# Side-chain swaps in a minibinder against a flavoprotein domain-containing protein

The target was a flavoprotein domain-containing protein from Alphaproteobacteria.

Target sequence: MVKNSKDKYWAWALTGSGHFFDECIDIISGLNRVDIFVSQAAEEVLRMYKKNNSLPGESRIFRDNTASAVPVGRFYQGIYHTLVMAPISSNTVAKCVYGISDNLATNVFAQAGKCRTYSICFACDTAPELESMAPKGMVKVFPRKIDLTNVKKLEKFKQTKVVDSMNGLKQEIEKREIWLKKFYS

Starting binder: FSIDEEEYEAAIDRFQKEENITAEEDEDGFLVFYDKDTGEYISSEEFLEQVFDYYEEERRRRQ

All structures and outcomes were computed predictions, and none was measured.

## p.Asp4Asn/p.Ala23Pro/p.Leu31Ile

On the binder's strands, Ala23 lay against target Phe183, and Leu31 against Trp179, Phe183 and Tyr184. Loop residue Asp4 had no lasting contact. All told, this design was predicted to bind more strongly than the start and became the running best.

Pro23 kept Phe183, and Asn4 stayed free. Ile31 gave up Trp179 but formed a backbone hydrogen bond to Tyr184, while binder Phe30 gained target Val2. The β-branched isoleucine may have settled the strand, although no swap was isolated.

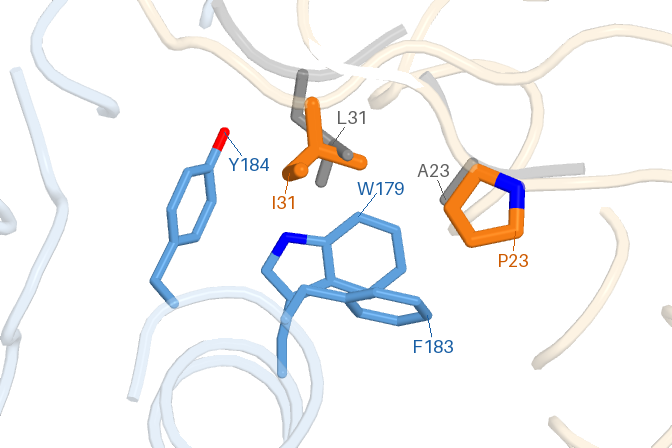
p.Leu31Ile/p.Ala23Pro near target Trp179, Phe183 and Tyr184, with old side chains gray, new ones orange and target residues blue. In every panel, a dashed line is a polar contact in that particular model; the description keeps to bonds found in a majority of the models.

## p.Tyr8Phe/p.Glu25Pro

Tyr8, in the binder's first helix, rested on target Ile178, and Glu25, in its first strand, formed a salt bridge with target Lys3. The predicted result was a loss in affinity, and both swaps were dropped.

Phe8 still met Ile178, but Pro25 held no contact. Losing the charge pair and placing proline in a strand were plausible causes, though the missing tyrosine hydroxyl could have contributed.

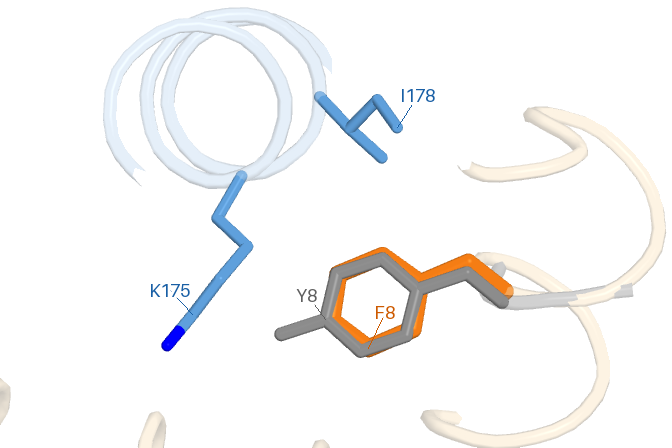
p.Tyr8Phe beside target Lys175 and Ile178.

## p.Glu25Arg/p.Phe30Leu/p.Ser44Ile

Binder Glu25 paired with target Lys3, Phe30 in the second strand covered Met1, Val2 and Arg116, and Ser44 in the second helix grazed Trp179. Carrying these swaps, the binder formed a far weaker predicted interaction than the running best, which stood.

The design could not be placed reliably on the target. Arginine may have repelled Lys3, and leucine offered less surface than phenylalanine, but the three effects were inseparable.

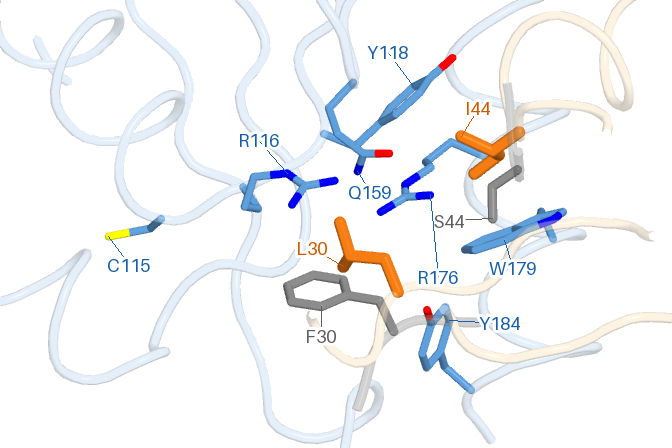
p.Phe30Leu/p.Ser44Ile with target residues including Arg116, Trp179 and Tyr184.

## p.Glu9Tyr/p.Gly29Lys

Glu9, in the binder's first helix, formed a salt bridge with target Lys181, while strand residue Gly29 brushed Met1, Lys3 and Tyr184. The variant was predicted to bind much more weakly and was discarded.

No dependable binding geometry emerged. The pair removed an acid and added a base opposite target lysines, so charge or crowding may have been responsible.

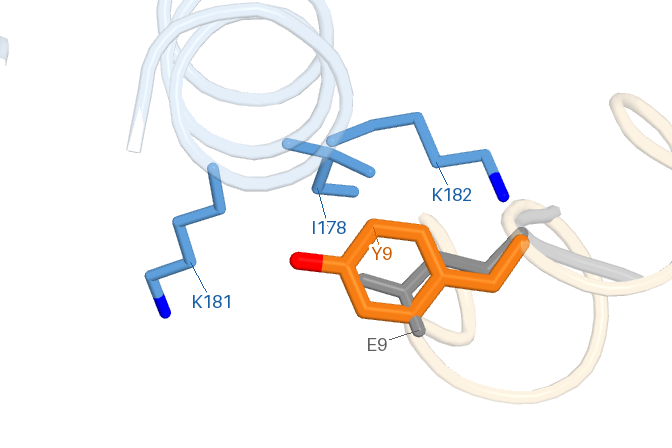
p.Glu9Tyr near target Ile178, Lys181 and Lys182.

## p.Gln16Trp

Binder Gln16 made only glancing contact with target Phe183. The computed effect of tryptophan was a large loss in affinity, so glutamine stayed.

The binder's position became uncertain, leaving no contacts to explain the result. The bulky indole may not have fitted beside Phe183.

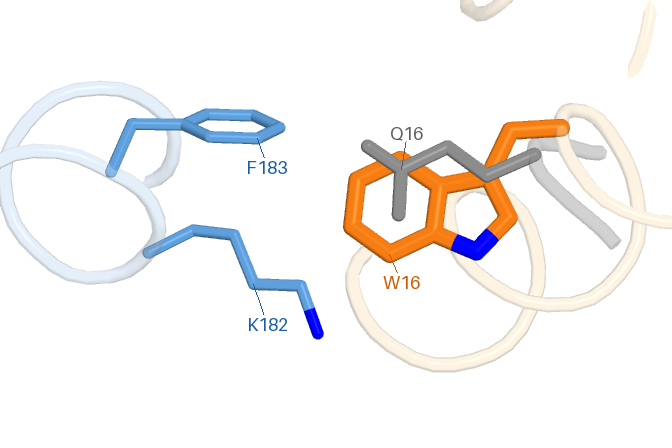
p.Gln16Trp near target Lys182 and Phe183.

## p.Ile3Leu/p.Ile31Leu

Binder Ile3, in the N-terminal loop, touched target Gln171, Glu174 and Lys175, with a backbone hydrogen bond to Glu174. Ile31 met Phe183 and Tyr184, with a backbone bond to the latter. With leucine at both sites, the modelled interaction was weaker than that of the running best, and both isoleucines were retained.

Both backbone bonds disappeared, and Leu3 lost Gln171, although Leu31 regained Trp179. Binder Phe1, Ser2 and Phe30 also lost their links to target Gln171, Glu174 and Val2, respectively. β-Branching may have held these segments in bonding position.

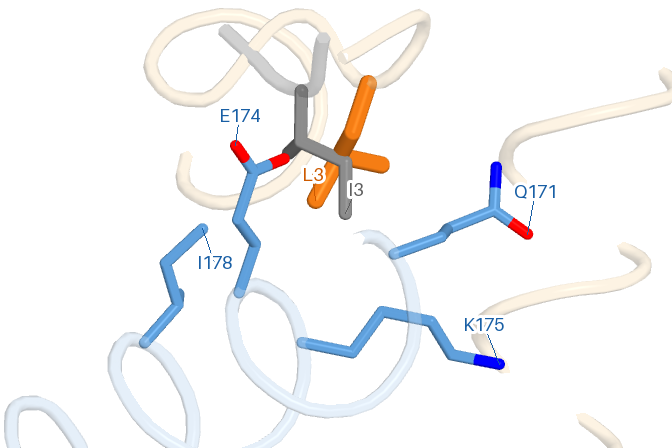
p.Ile3Leu with target Gln171, Glu174, Lys175 and Ile178.

## p.Phe30Tyr/p.Ile31Arg/p.Phe33Gln

Along the binder's second strand, Phe30 contacted target Met1, Val2 and Arg116, Ile31 contacted Phe183 and Tyr184, and Phe33 contacted Trp179 and Phe183. Overall, the variant was expected to bind far more weakly and was rejected.

No trustworthy complex was obtained. Polar side chains probably suited the target's aromatic patch poorly, though no single swap could be blamed.

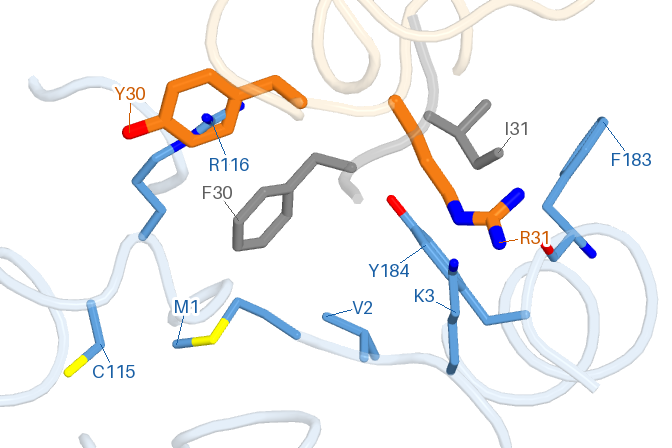
p.Phe30Tyr/p.Ile31Arg laid onto the earlier design's pose, near target Arg116, Phe183 and Tyr184.

## p.Gly29His

Binder Gly29 lay just within reach of target Met1, Lys3 and Tyr184. The prediction for histidine was a steep drop in affinity, and glycine was kept.

His29 leaned on Lys3, a contact that did not explain the loss. Together with the Lys29 design, this suggested that the site had little room or needed glycine's backbone freedom.

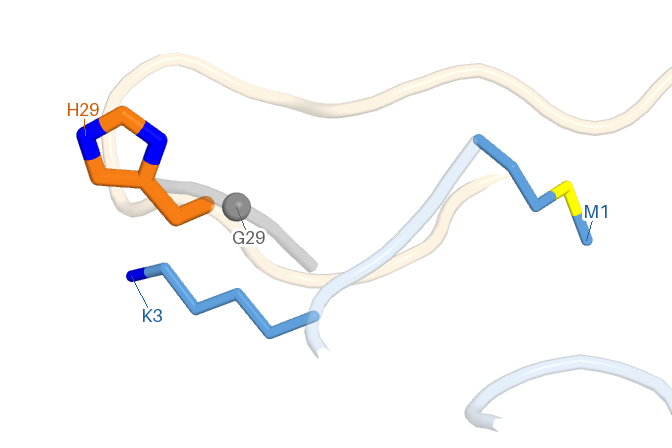
p.Gly29His beside target Met1 and Lys3.

## p.Leu48Met

Leu48, in the binder's second helix, sat against target Trp179. Carrying methionine, the binder formed a stronger predicted interaction, and this design became the running best.

Met48 kept Trp179 and also reached Tyr118. Its longer, flexible side chain may have helped in this setting by spanning both rings.

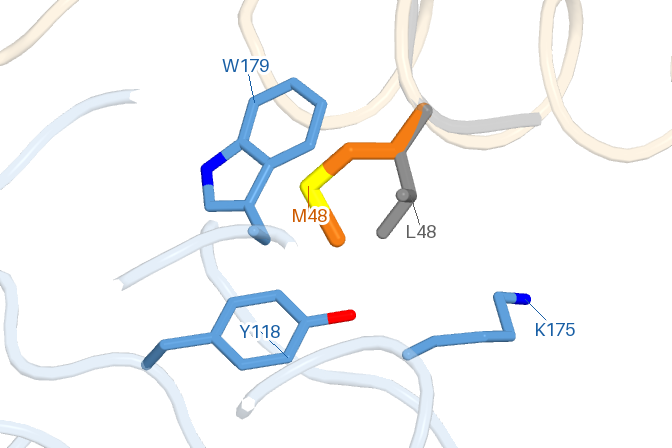
p.Leu48Met with target Tyr118, Lys175 and Trp179.

## p.Ile12Lys

Ile12, in the binder's first helix, nestled against target Lys182 and Phe183. The lysine variant was predicted to bind much more weakly and was set aside.

Its placement on the target was unresolved. A positive charge beside Lys182, replacing a nonpolar partner for Phe183, was the likely problem.

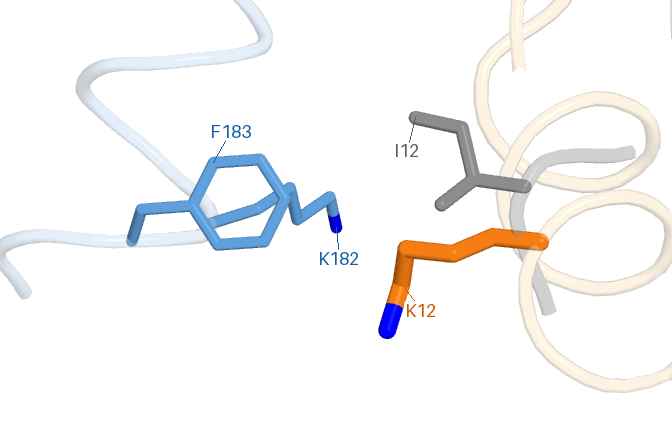
p.Ile12Lys near target Lys182 and Phe183.

## p.Asp28Glu

Binder loop residue Asp28 formed a salt bridge with target Arg116. The swap probably made no real difference to predicted affinity, and aspartate remained.

Glu28 made the same bridge, suggesting that the loop accommodated either length of acid.

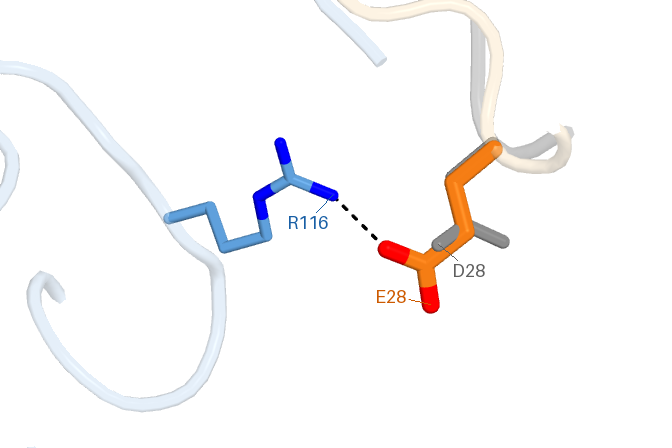
p.Asp28Glu opposite target Arg116.

## p.Glu9Leu/p.Ser44Glu

In the running best, binder Glu9 now only skimmed target Ile178, Lys181 and Lys182, and Ser44 only skimmed Trp179. With both swaps, the computed interaction was stronger, and the pair was carried forward.

Leu9 settled against Ile178 and Lys182. Glu44 lay against Trp179 and Tyr184 and hydrogen-bonded to both. Binder Ile12 traded Lys182 for Trp179, which Val51 also reached. Both swaps turned marginal contacts into substantial ones, so either could have helped.

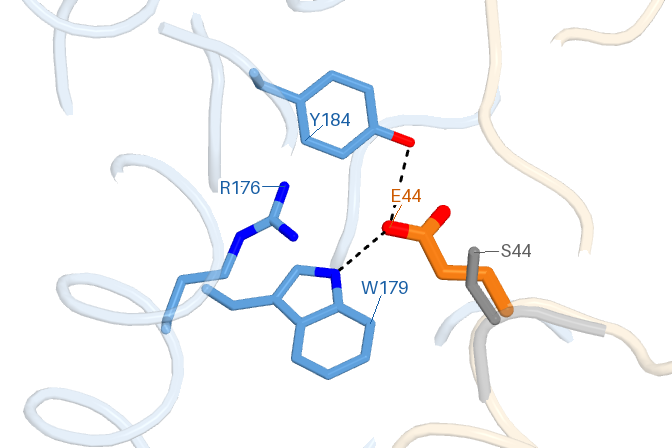
p.Ser44Glu with target Arg176, Trp179 and Tyr184.

## p.Pro23Asn

Binder Pro23 rested on target Phe183. All told, the asparagine variant was predicted to bind no differently, so proline stayed.

Asn23 preserved the contact. Binder Glu25 lay more closely against target Lys3, while Val51 lost Trp179. Position 23 apparently did not require proline's ring.

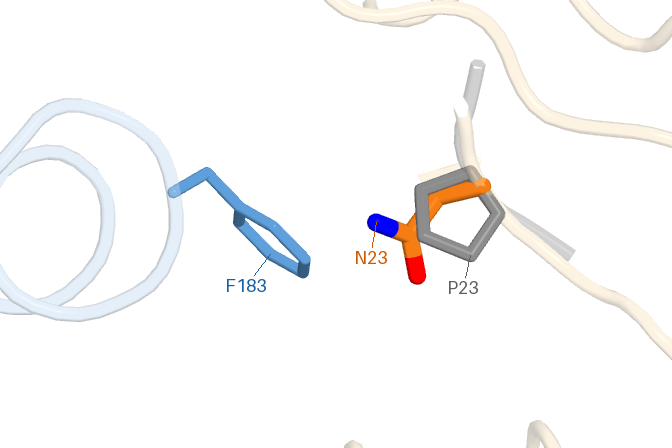
p.Pro23Asn beside target Phe183.

## p.Phe33Trp/p.Glu44Pro

Binder Phe33 touched target Trp179 and Phe183, and Glu44 hydrogen-bonded to Trp179 and Tyr184. The predicted result was a large loss in affinity, and neither swap was adopted.

Trp33 kept both partners, but Pro44 only grazed Gln159 and Trp179. Binder Met48 gained target Lys175, and Val51 lost Trp179. The missing hydrogen bonds were a likely cause, though tryptophan's bulk could also have mattered.

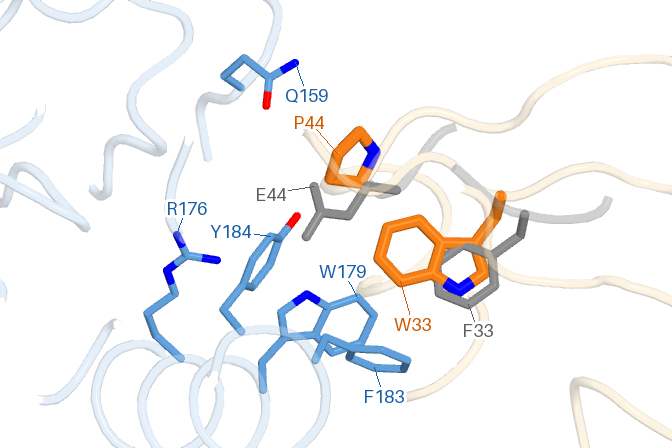
p.Glu44Pro/p.Phe33Trp with target residues including Trp179, Phe183 and Tyr184.

## p.Glu44His

Binder Glu44 both contacted and hydrogen-bonded to target Trp179 and Tyr184. Carrying histidine alone, the binder formed a far weaker modelled interaction than the running best, which was unchanged.

His44 lay against Tyr118 and Trp179 but made neither bond, and binder Ile12 lost Trp179. This isolated swap suggested that ring contact could not replace a carboxylate able to accept bonds from both the indole and the phenol.

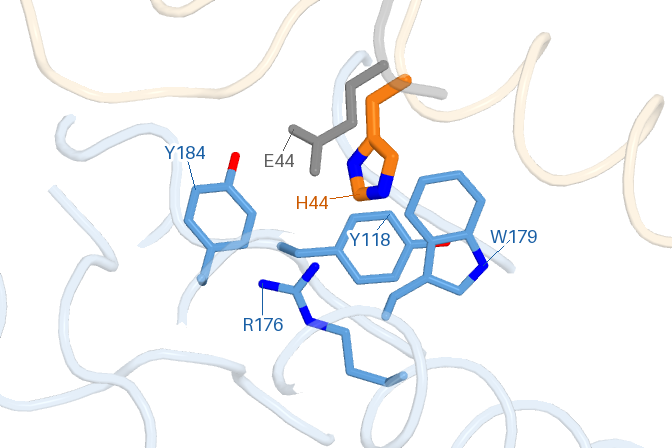
p.Glu44His among target Tyr118, Arg176, Trp179 and Tyr184.

## p.Met48Leu

Binder Met48 spanned target Tyr118 and Trp179. The return to leucine was predicted to leave binding about the same, and methionine was retained.

Leu48 touched only Trp179. Methionine's earlier advantage thus did not recur, perhaps because the Tyr118 contact mattered less once Leu9 and Glu44 were present.

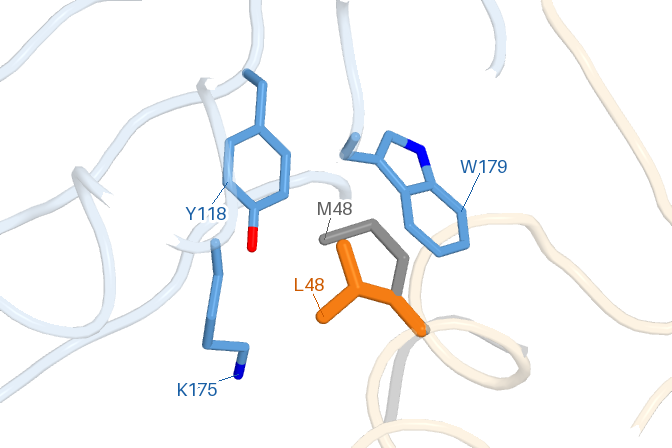
p.Met48Leu with target Tyr118, Lys175 and Trp179.

## p.Glu49Asp

Glu49, in the binder's second helix, made only slight contact with target Lys161. The expected effect of aspartate on affinity was probably negligible, and the swap was not kept.

Asp49 did form a salt bridge with Lys161. Such a pair at the rim may have gained little over contact with water.

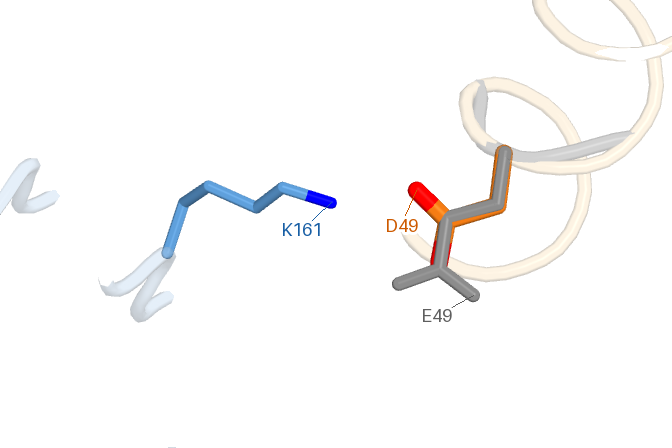
p.Glu49Asp opposite target Lys161.

## p.Phe30Tyr/p.Glu44Gly

Binder Phe30 covered target Met1, Val2 and Arg116, while Glu44 bonded to Trp179 and Tyr184. With both swaps, the predicted interaction was far weaker than that of the running best, and the design was dropped.

Tyr30 kept Arg116 and hydrogen-bonded to the Cys115 backbone but lost Met1 and Val2. Gly44 merely brushed Trp179. Binder Ile12 and Val51 lost Trp179 and Ile3 lost Gln171, although Glu49 paired with Lys161. Removing Glu44 again looked costly, but tyrosine's share was unknown.

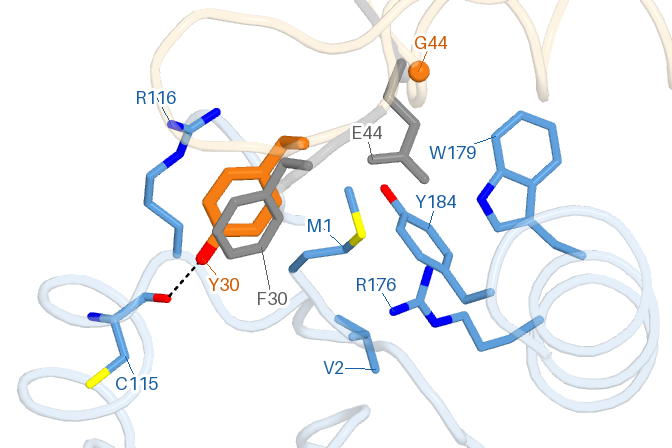
p.Phe30Tyr/p.Glu44Gly with target residues including Cys115, Arg116, Trp179 and Tyr184.

## The overall best design

The best design carried p.Asp4Asn/p.Glu9Leu/p.Ala23Pro/p.Leu31Ile/p.Ser44Glu/p.Leu48Met. It was predicted to bind far more strongly than the start, with a confidently modelled interface.

Final binder: FSINEEEYLAAIDRFQKEENITPEEDEDGFIVFYDKDTGEYISEEEFMEQVFDYYEEERRRRQ

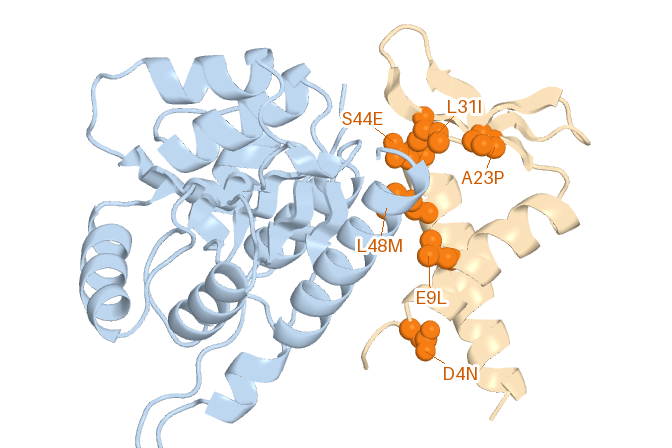
The final complex, with the target pale blue, the binder pale orange and side chains that differ from the start as orange spheres.

## What the predictions favored

The predictions favored nonpolar cover for target Ile178, Trp179, Phe183 and Tyr184, supplied by binder Tyr8, Leu9, Ile12, Ile31, Phe33, Phe47, Val51 and methionine or leucine at 48. Within this patch they favored Glu44, hydrogen-bonded to Trp179 and Tyr184, and every design that replaced it fared far worse.

At the edges, the preferred designs kept Ile3 and Ile31 with their backbone bonds to target Glu174 and Tyr184, and Phe30 over Met1, Val2 and Arg116. Binder acids faced target bases: Glu5 with Lys181, Asp13 with Lys182, Glu25 with Lys3, and Asp26 and Asp28 with Arg116. Asn23, Glu28 and Asp49 were tolerated without predicted benefit.

The predictions argued against lysine at binder position 12, tryptophan at 16 and a large side chain in place of Gly29. Less certainly, because those swaps came in groups, they also disfavored removing the acid at 25 or making the second strand's nonpolar residues polar.